Client: The target is a DUF1127 domain-containing protein from Pseudoruegeria.

Target sequence: MAYINTAAHNEFAPLRRAAELLEGFKAKRELRRKYLELYNELDALSDRDLNDIGISRYNIADIARKHVYGA

Starting nanobody, numbered sequentially: EVQLVESGGGLVQPGGSLRLSCTTSTSISGFSIVGWYRQAPGKQRELVASILKRGRTRYADSMKGRFTISRDNARNTVFLEMNNLTTEDTAVYYCNALRLDSELILYEYWGQGTQVTVSS

Predicted starting complex, target first:
Amino acid sequence: MAYINTAAHNEFAPLRRAAELLEGFKAKRELRRKYLELYNELDALSDRDLNDIGISRYNIADIARKHVYGA
Amino acid sequence: EVQLVESGGGLVQPGGSLRLSCTTSTSISGFSIVGWYRQAPGKQRELVASILKRGRTRYADSMKGRFTISRDNARNTVFLEMNNLTTEDTAVYYCNALRLDSELILYEYWGQGTQVTVSS
């Protein structure tokens, strides 16, 4: 029975899981950044400009959410 | 498939001028907003100018008076005329277009970017 193989396997598994969790957090943070970027771009338009492109300020959150996170 | 193709970038001396073009593969009148963003190395991407479907233009405060956005619907092209350039204008310039469908689903398109370098 190879003690070194068993210990090495156990010692590396938590590091692999931590890396996977970190990538998940980075992905979620990037999606939030994209959402805020689009939201702020649309929110910076005047009510007149929003109306000219066919939306109201009430629509902005839904439009940005659907674009970044999907339906 | 919608494509945006930028052109007109290059090397220019301080005080010089450039005109960037963004040509769309579909009718430009179908977009709600077409505009220009830029990104310098190590900086966040920032709005330069945009033109709305009905022709209203918007400019970032720092570009006002030096840059002009315009549109030629017959050529499906949006232009950015840049005057009195400084080294601080050195960046990759990107064309961006937004289209809303009848269900208010937003479609966003980016060009590949064109480099503008202002250097002695």

Consultant: All structures and outcomes here come from computer predictions, not from laboratory measurements.

Client: The first round changes the binder's glycine 30 to serine and leucine 100 to isoleucine. Gly30 in CDR1 has no consistent contact, while Leu100 in CDR3 rests on the target's Ile55 and Ile63. What happens?

Consultant: The modelled interface improves, making this the running best. Ser30 still has no stable contact, and Ile100 keeps only target Ile55, so the contacts do not explain the gain.

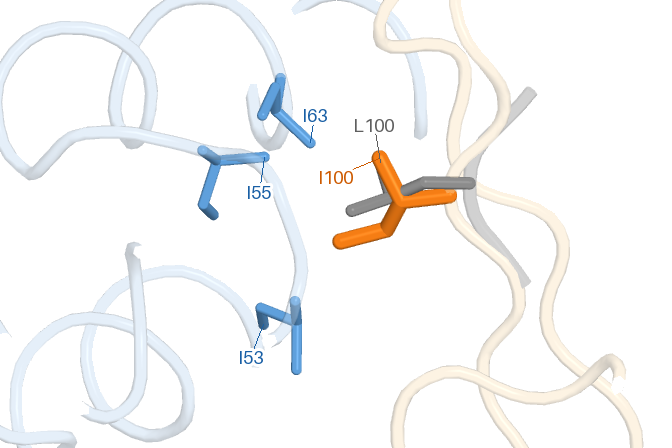
Leucine 100 to isoleucine near target Ile53, Ile55 and Ile63, with the old side chain gray, the new one orange and target residues blue. Only one of the repeated predictions is pictured each time, with dashes for its possible hydrogen bonds; the text follows the consensus of the predictions, so the two can differ.

Client: What about isoleucine 105 to glutamine with leucine 106 to tyrosine, both in CDR3? Ile105 grazes target Lys66. Leu106 lies against target Leu38, Ile63 and His67, with a backbone hydrogen bond to His67.

Consultant: The modelled interaction is about the same, so neither edit stays. Both positions retain their contacts, and the binder's CDR2 gains backbone hydrogen bonds to target Asp52. There seems to be room for an aromatic ring at 106.

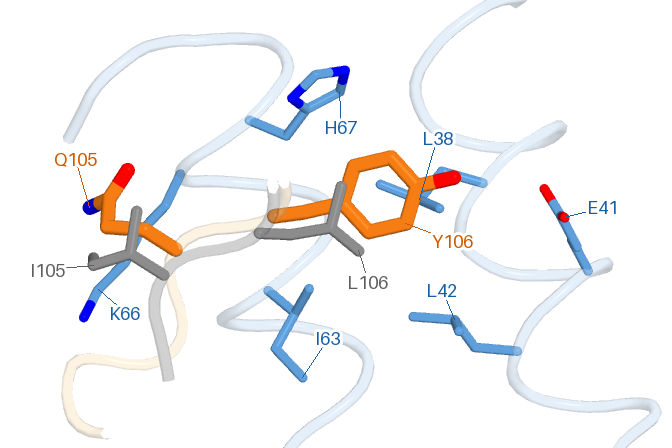
Leucine 106 to tyrosine and isoleucine 105 to glutamine, with target Leu38, Ile63, Lys66 and His67.

Client: And leucine 52 to isoleucine with leucine 104 to isoleucine? Leu52 in CDR2 touches target Asp49, and Leu104 in CDR3 touches target Asn59 and Ile63.

Consultant: The modelled interface hardly changes, and the running best stands. Ile52 adds target Leu45, while Ile104 loses target Ile63. Both remain hydrophobic, and the gain and loss may offset each other.

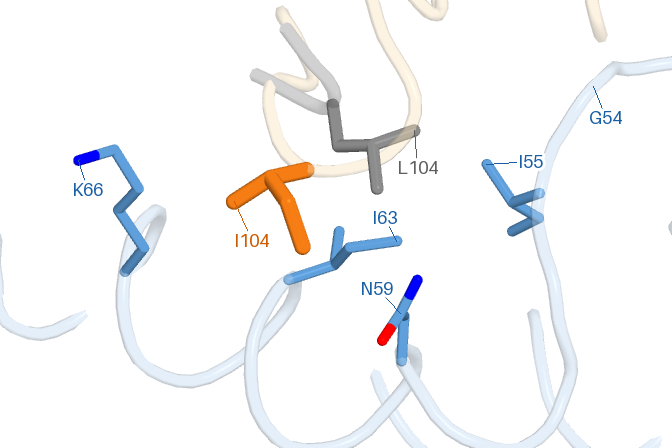
Leucine 104 to isoleucine, with target Ile55, Asn59 and Ile63.

Client: Next come arginine 58 to asparagine and leucine 106 to isoleucine. Arg58 in CDR2 meets target Leu45, forms a salt bridge with Asp49 and hydrogen-bonds to the Ala44 backbone. Leu106 sits against target Leu38, Ile63 and His67.

Consultant: This pair is computed to be favorable and joins the running best. Asn58 keeps only target Leu45, Ile106 preserves leucine's contacts, and the binder's framework Tyr37 now reaches target Glu37. The salt bridge from 58 appears dispensable, though neither edit can be credited alone.

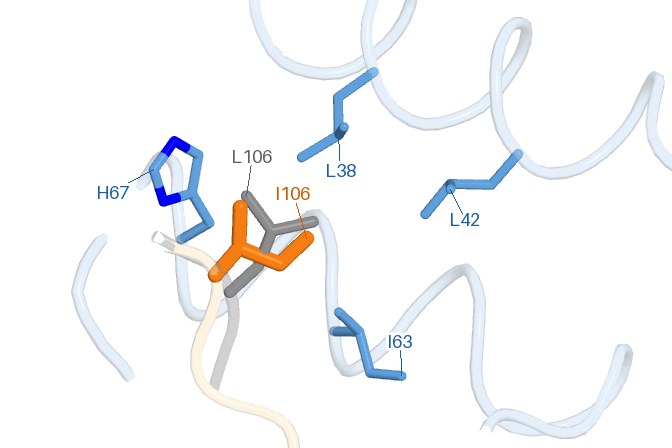
Leucine 106 to isoleucine, with target Leu38, Leu42, Ile63 and His67.

Client: Now take arginine 54 to threonine and isoleucine 106 to valine. Arg54 in CDR2 forms a salt bridge with target Asp52, and Ile106 touches target Leu38, Ile63 and His67.

Consultant: The modelled interaction gets stronger, so both edits carry forward. Thr54 touches target Asp52 without the charge pairing. Val106 retains only target His67, including the backbone hydrogen bond, and binder Leu104 regains target Asn59. Smaller side chains may let the loops settle better, but the contacts give no clear explanation.

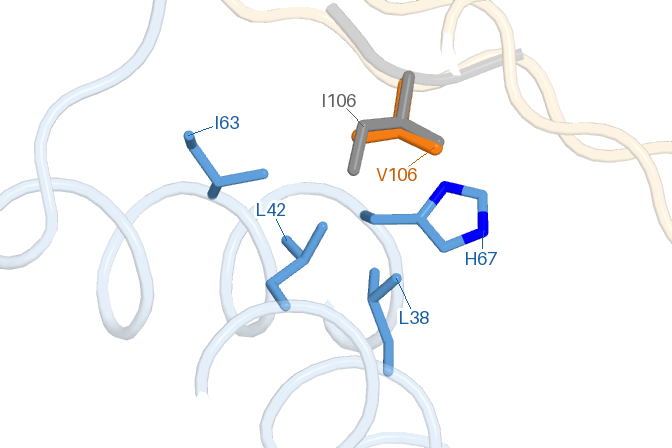
Isoleucine 106 to valine, with target Leu38, Ile63 and His67.

Client: How do serine 32 to threonine and glutamate 108 to aspartate fare? Ser32 in CDR1 touches target Ile53. Glu108 in CDR3 hydrogen-bonds to target His67 but lies near the like-charged Glu37.

Consultant: They are computed to be roughly neutral and are left behind. Thr32 keeps target Ile53, and Asp108 keeps the hydrogen bond while avoiding target Glu37. Any relief from repulsion may be offset as binder Ile33 and Thr54 lose their contacts.

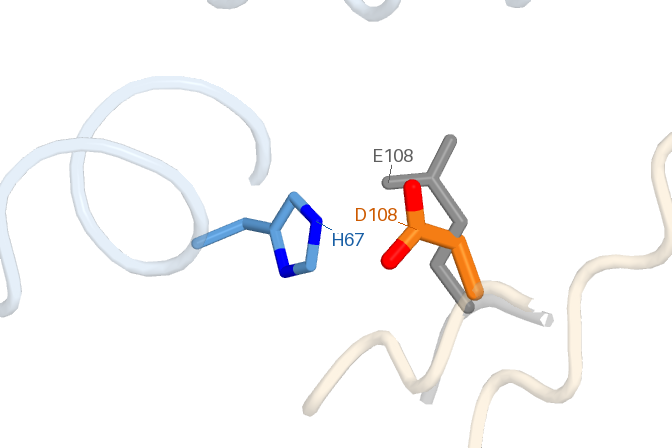
Glutamate 108 to aspartate, beside target His67.

Client: What of asparagine 58 to arginine with leucine 104 to valine? Asn58 rests on target Leu45, and Leu104 on target Asn59 and Ile63.

Consultant: The modelled interface deteriorates, and the pair is dropped. Arg58 touches target Leu45 without recovering its salt bridge. Val104 loses target Ile63, and binder Val106 loses its backbone bond to target His67. Valine at 104 may be too short to hold CDR3 in position, though arginine could contribute.

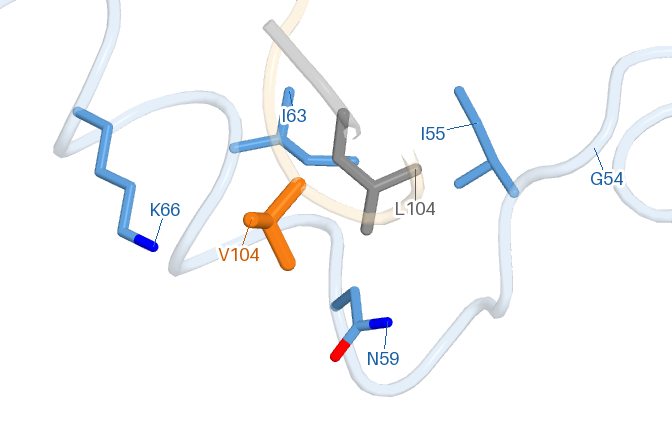
Leucine 104 to valine, with target Ile55, Asn59 and Ile63.

Client: Then serine 32 to isoleucine and asparagine 96 to isoleucine? Ser32 contacts target Ile53, while Asn96, at the base of CDR3, only brushes target Glu41.

Consultant: The modelled interaction gets much weaker, so neither is kept. Both isoleucines make the same contacts as before, while binder Trp110 loses target Glu37. That hardly explains so large a drop; the added hydrophobic bulk might disturb the loops.

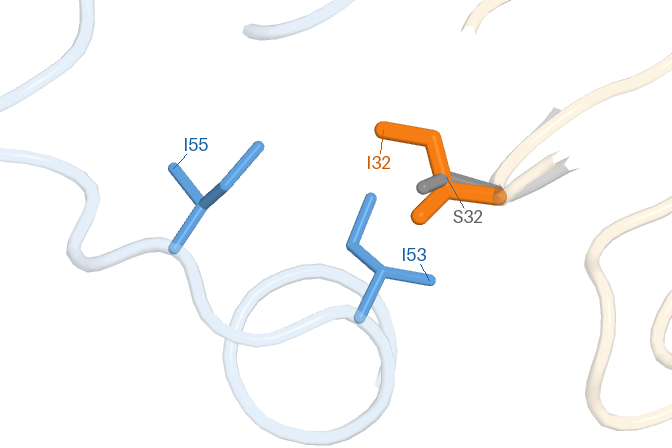
Serine 32 to isoleucine, with target Ile53 and Ile55.

Client: Consider leucine 52 to lysine with leucine 104 to glutamine. Leu52 now lies against target Leu45, Asp49 and Ile53, and Leu104 against target Asn59 and Ile63.

Consultant: These edits are computed to be unfavorable and are discarded. Lys52 forms a salt bridge with target Asp49, and Gln104 hydrogen-bonds to target Asn59 and the Gly54 backbone. However, binder positions 52 and 33 lose target Ile53. The new polar bonds probably fail to repay the lost hydrophobic packing.

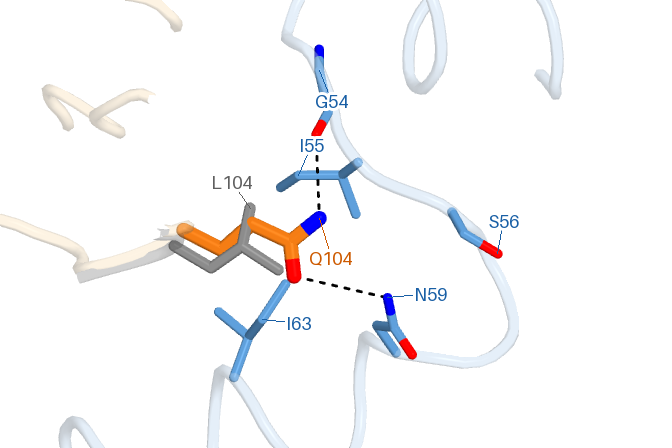
Leucine 104 to glutamine, with target Gly54, Asn59 and Ile63.

Client: What follows from arginine 56 to histidine and leucine 104 to valine? Arg56 in CDR2 forms a salt bridge with target Asp49, close to the like-charged Arg48. Leu104 touches target Asn59 and Ile63.

Consultant: The modelled interaction weakens, leaving the running best in place. His56 offers target Asp49 a hydrogen bond instead of a salt bridge, and Val104 trades its contacts for target Lys66. Either loss could matter, and valine at 104 also appeared in an earlier setback.

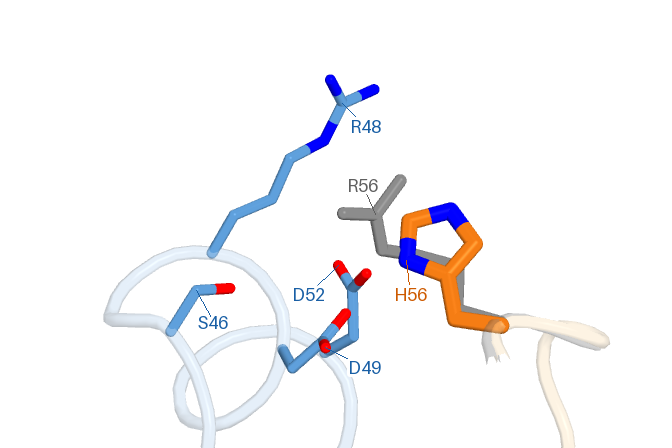
Arginine 56 to histidine, with target Arg48, Asp49 and Asp52.

Client: And leucine 52 to isoleucine with leucine 104 to arginine? Leu52 covers target Leu45, Asp49 and Ile53, while Leu104 meets target Asn59 and Ile63.

Consultant: The modelled interface holds about level, so the edits are not adopted. Ile52 preserves leucine's contacts. Arg104 does too, adding a hydrogen bond to target Asn59. Its long carbon chain can probably stand in for leucine.

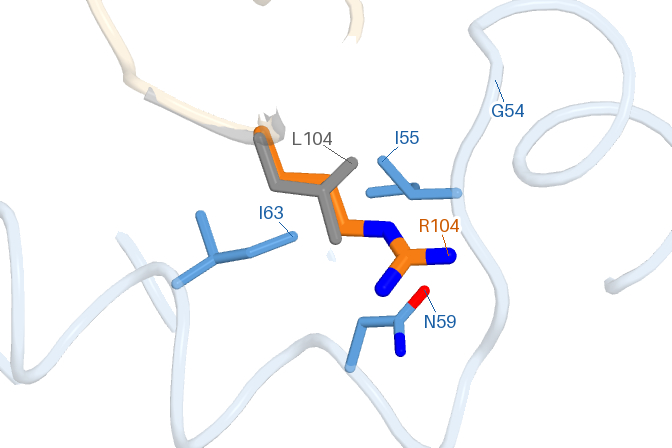
Leucine 104 to arginine, with target Ile55, Asn59 and Ile63.

Client: Suppose we change arginine 56 to lysine and leucine 98 to valine. Arg56 both packs and pairs charges with target Asp49. Leu98 in CDR3 lightly touches target Leu38 and Glu41.

Consultant: The modelled interface deteriorates sharply, and both edits are set aside. Lys56 keeps the salt bridge but not the packing, and Val98 has no lasting contact. Binder Tyr37 and Leu47 also stop packing against target Glu41. Charge alone may not replace arginine's broad, flat tip, or Leu98 may support the neighboring framework.

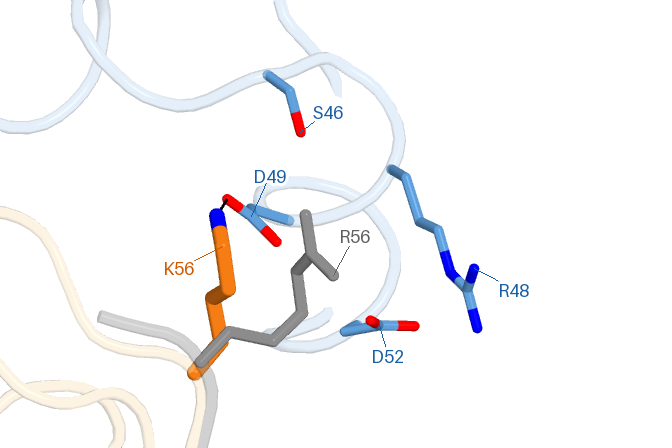
Arginine 56 to lysine, with target Arg48, Asp49 and Asp52.

Client: How about asparagine 58 to arginine with valine 106 to arginine? Asn58 touches target Leu45, and Val106 sits against target His67, bonded through its backbone.

Consultant: The combination is computed to be strongly unfavorable and is not kept. Arg58 regains its salt bridge with target Asp49, and Arg106 reaches target Leu38 and hydrogen-bonds to His67. Yet binder Tyr37 loses target Glu37 and Glu41. Since tyrosine was tolerated at 106, charge in this hydrophobic spot is a likelier problem than size.

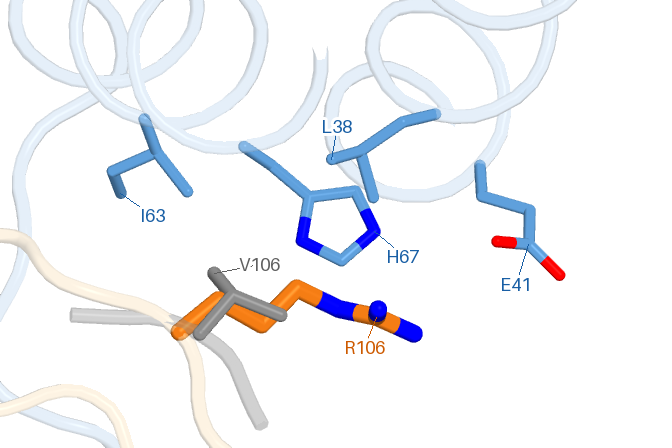
Valine 106 to arginine, with target Leu38, Glu41, Ile63 and His67.

Client: Next are serine 32 to methionine and arginine 56 to tryptophan. Ser32 touches target Ile53, and Arg56 pairs with target Asp49.

Consultant: The modelled interaction becomes far weaker, so the running best remains. The complex cannot be placed reliably, leaving no contacts to interpret. Tryptophan cannot form the salt bridge and methionine might crowd CDR1, but both explanations are speculative.

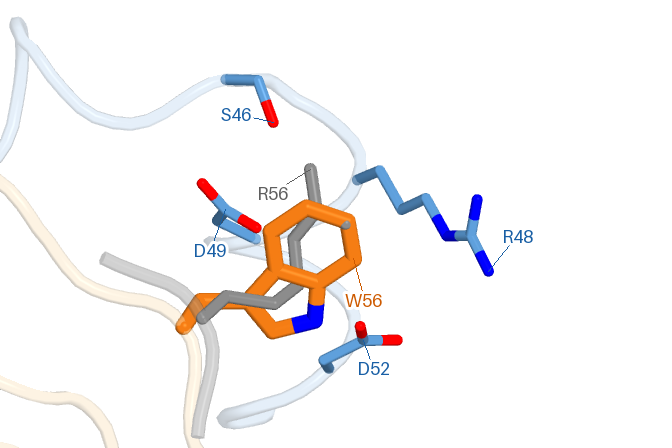
Arginine 56 to tryptophan, with target Arg48, Asp49 and Asp52.

Client: What about isoleucine 33 to serine with glutamate 108 to aspartate? Ile33 in CDR1 rests on target Ile53, and Glu108 hydrogen-bonds to target His67, near Glu37.

Consultant: Little changes in the modelled interface, and neither edit carries forward. Ser33 gives up target Ile53 and just skims Glu41, while Asp108 again keeps the hydrogen bond. The packing from 33 seems expendable, unless reduced repulsion at 108 masks its loss.

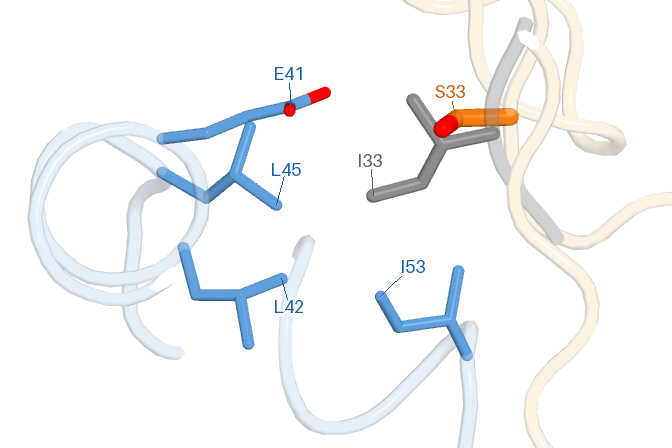
Isoleucine 33 to serine, with target Glu41, Leu45 and Ile53.

Client: And isoleucine 33 to arginine with serine 50 to aspartate? Ile33 contacts target Ile53, while Ser50 in CDR2 makes only slight contact with target Glu41.

Consultant: The modelled interface deteriorates greatly, and the pair is dropped. Both new side chains merely graze target Leu45, and binder Tyr37 loses target Glu37 and Glu41. Charges probably suit this leucine-lined surface poorly, and Asp50 may also repel target Glu41.

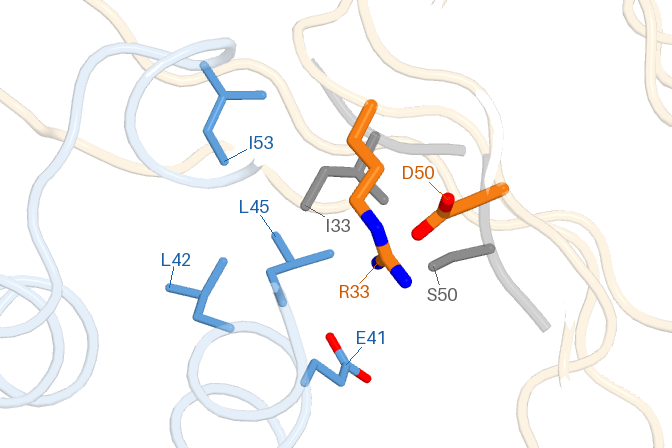
Isoleucine 33 to arginine and serine 50 to aspartate, with target Glu41, Leu42, Leu45 and Ile53.

Client: Take isoleucine 105 to tyrosine and valine 106 to glycine. Ile105 lies against target Lys66, and Val106 against target His67 with its backbone hydrogen bond.

Consultant: They are computed to be highly unfavorable, so neither stays. Tyr105 keeps target Lys66. Gly106 keeps the backbone bond but has no side chain to pack, and binder Tyr37, Gln44 and Leu47 lose contacts. Glycine may leave a gap and loosen CDR3, though tyrosine could share responsibility.

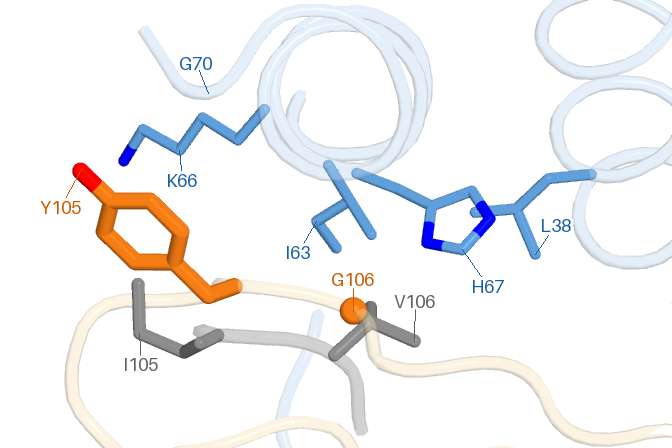
Valine 106 to glycine and isoleucine 105 to tyrosine, with target Leu38, Ile63, Lys66 and His67.

Client: What happens with isoleucine 33 to methionine and arginine 56 to valine? Ile33 touches target Ile53, and Arg56 forms its salt bridge with target Asp49.

Consultant: The modelled interaction weakens substantially, and the edits are discarded. Met33 shifts to target Glu41, while Val56 touches target Asp49 without balancing its charge. Losing arginine is a plausible cause, given the other replacements at 56, but a longer side chain at 33 may also hurt.

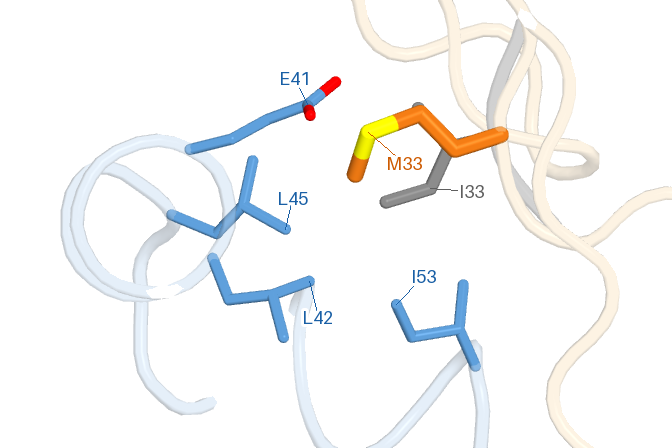
Isoleucine 33 to methionine, with target Glu41, Leu45 and Ile53.

Client: Which design is best overall?

Consultant: The one from round five, whose modelled interaction is far stronger than at the start and whose interface is confidently predicted. It carries glycine 30 to serine, arginine 54 to threonine, arginine 58 to asparagine, leucine 100 to isoleucine and leucine 106 to valine.

Final sequence: EVQLVESGGGLVQPGGSLRLSCTTSTSISSFSIVGWYRQAPGKQRELVASILKTGRTNYADSMKGRFTISRDNARNTVFLEMNNLTTEDTAVYYCNALRIDSELIVYEYWGQGTQVTVSS

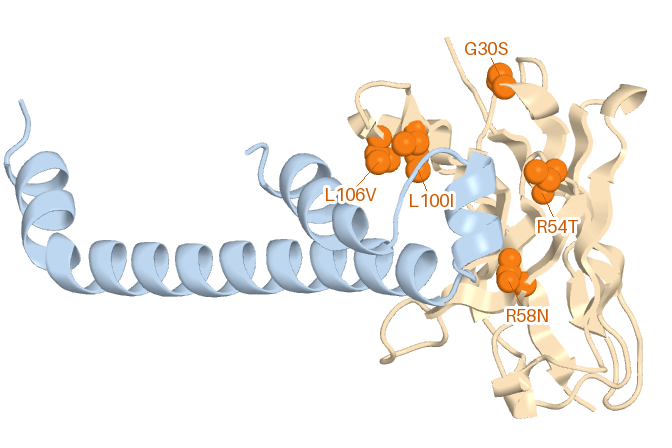
The whole final complex, with the target pale blue, the binder pale orange and side chains that differ from the start as orange spheres.

Client: So what does this target want from a binder?

Consultant: The predictions favor hydrophobic packing with selected polar bonds, although paired edits leave each position's role uncertain. In CDR2, they favor leucine or isoleucine at 52 against target Leu45 and Ile53, arginine at 56 for target Asp49, and compact neutral residues at 54 and 58. In CDR3, they favor an uncharged side chain at 106, such as valine, with a backbone bond to target His67. Leucine suits 104 beside target Asn59 and Ile63, with isoleucine or arginine tolerated, and either acidic residue at 108 can bond to target His67.

The binder's framework matters too, since several large setbacks coincide with Tyr37 losing contact with target Glu37 or Glu41. The predictions argue against replacing Arg56, bulky residues at 32, long ones at 33, charge at 50, valine at 104, and glycine or arginine at 106. They give little reason to add a salt bridge at the expense of existing packing.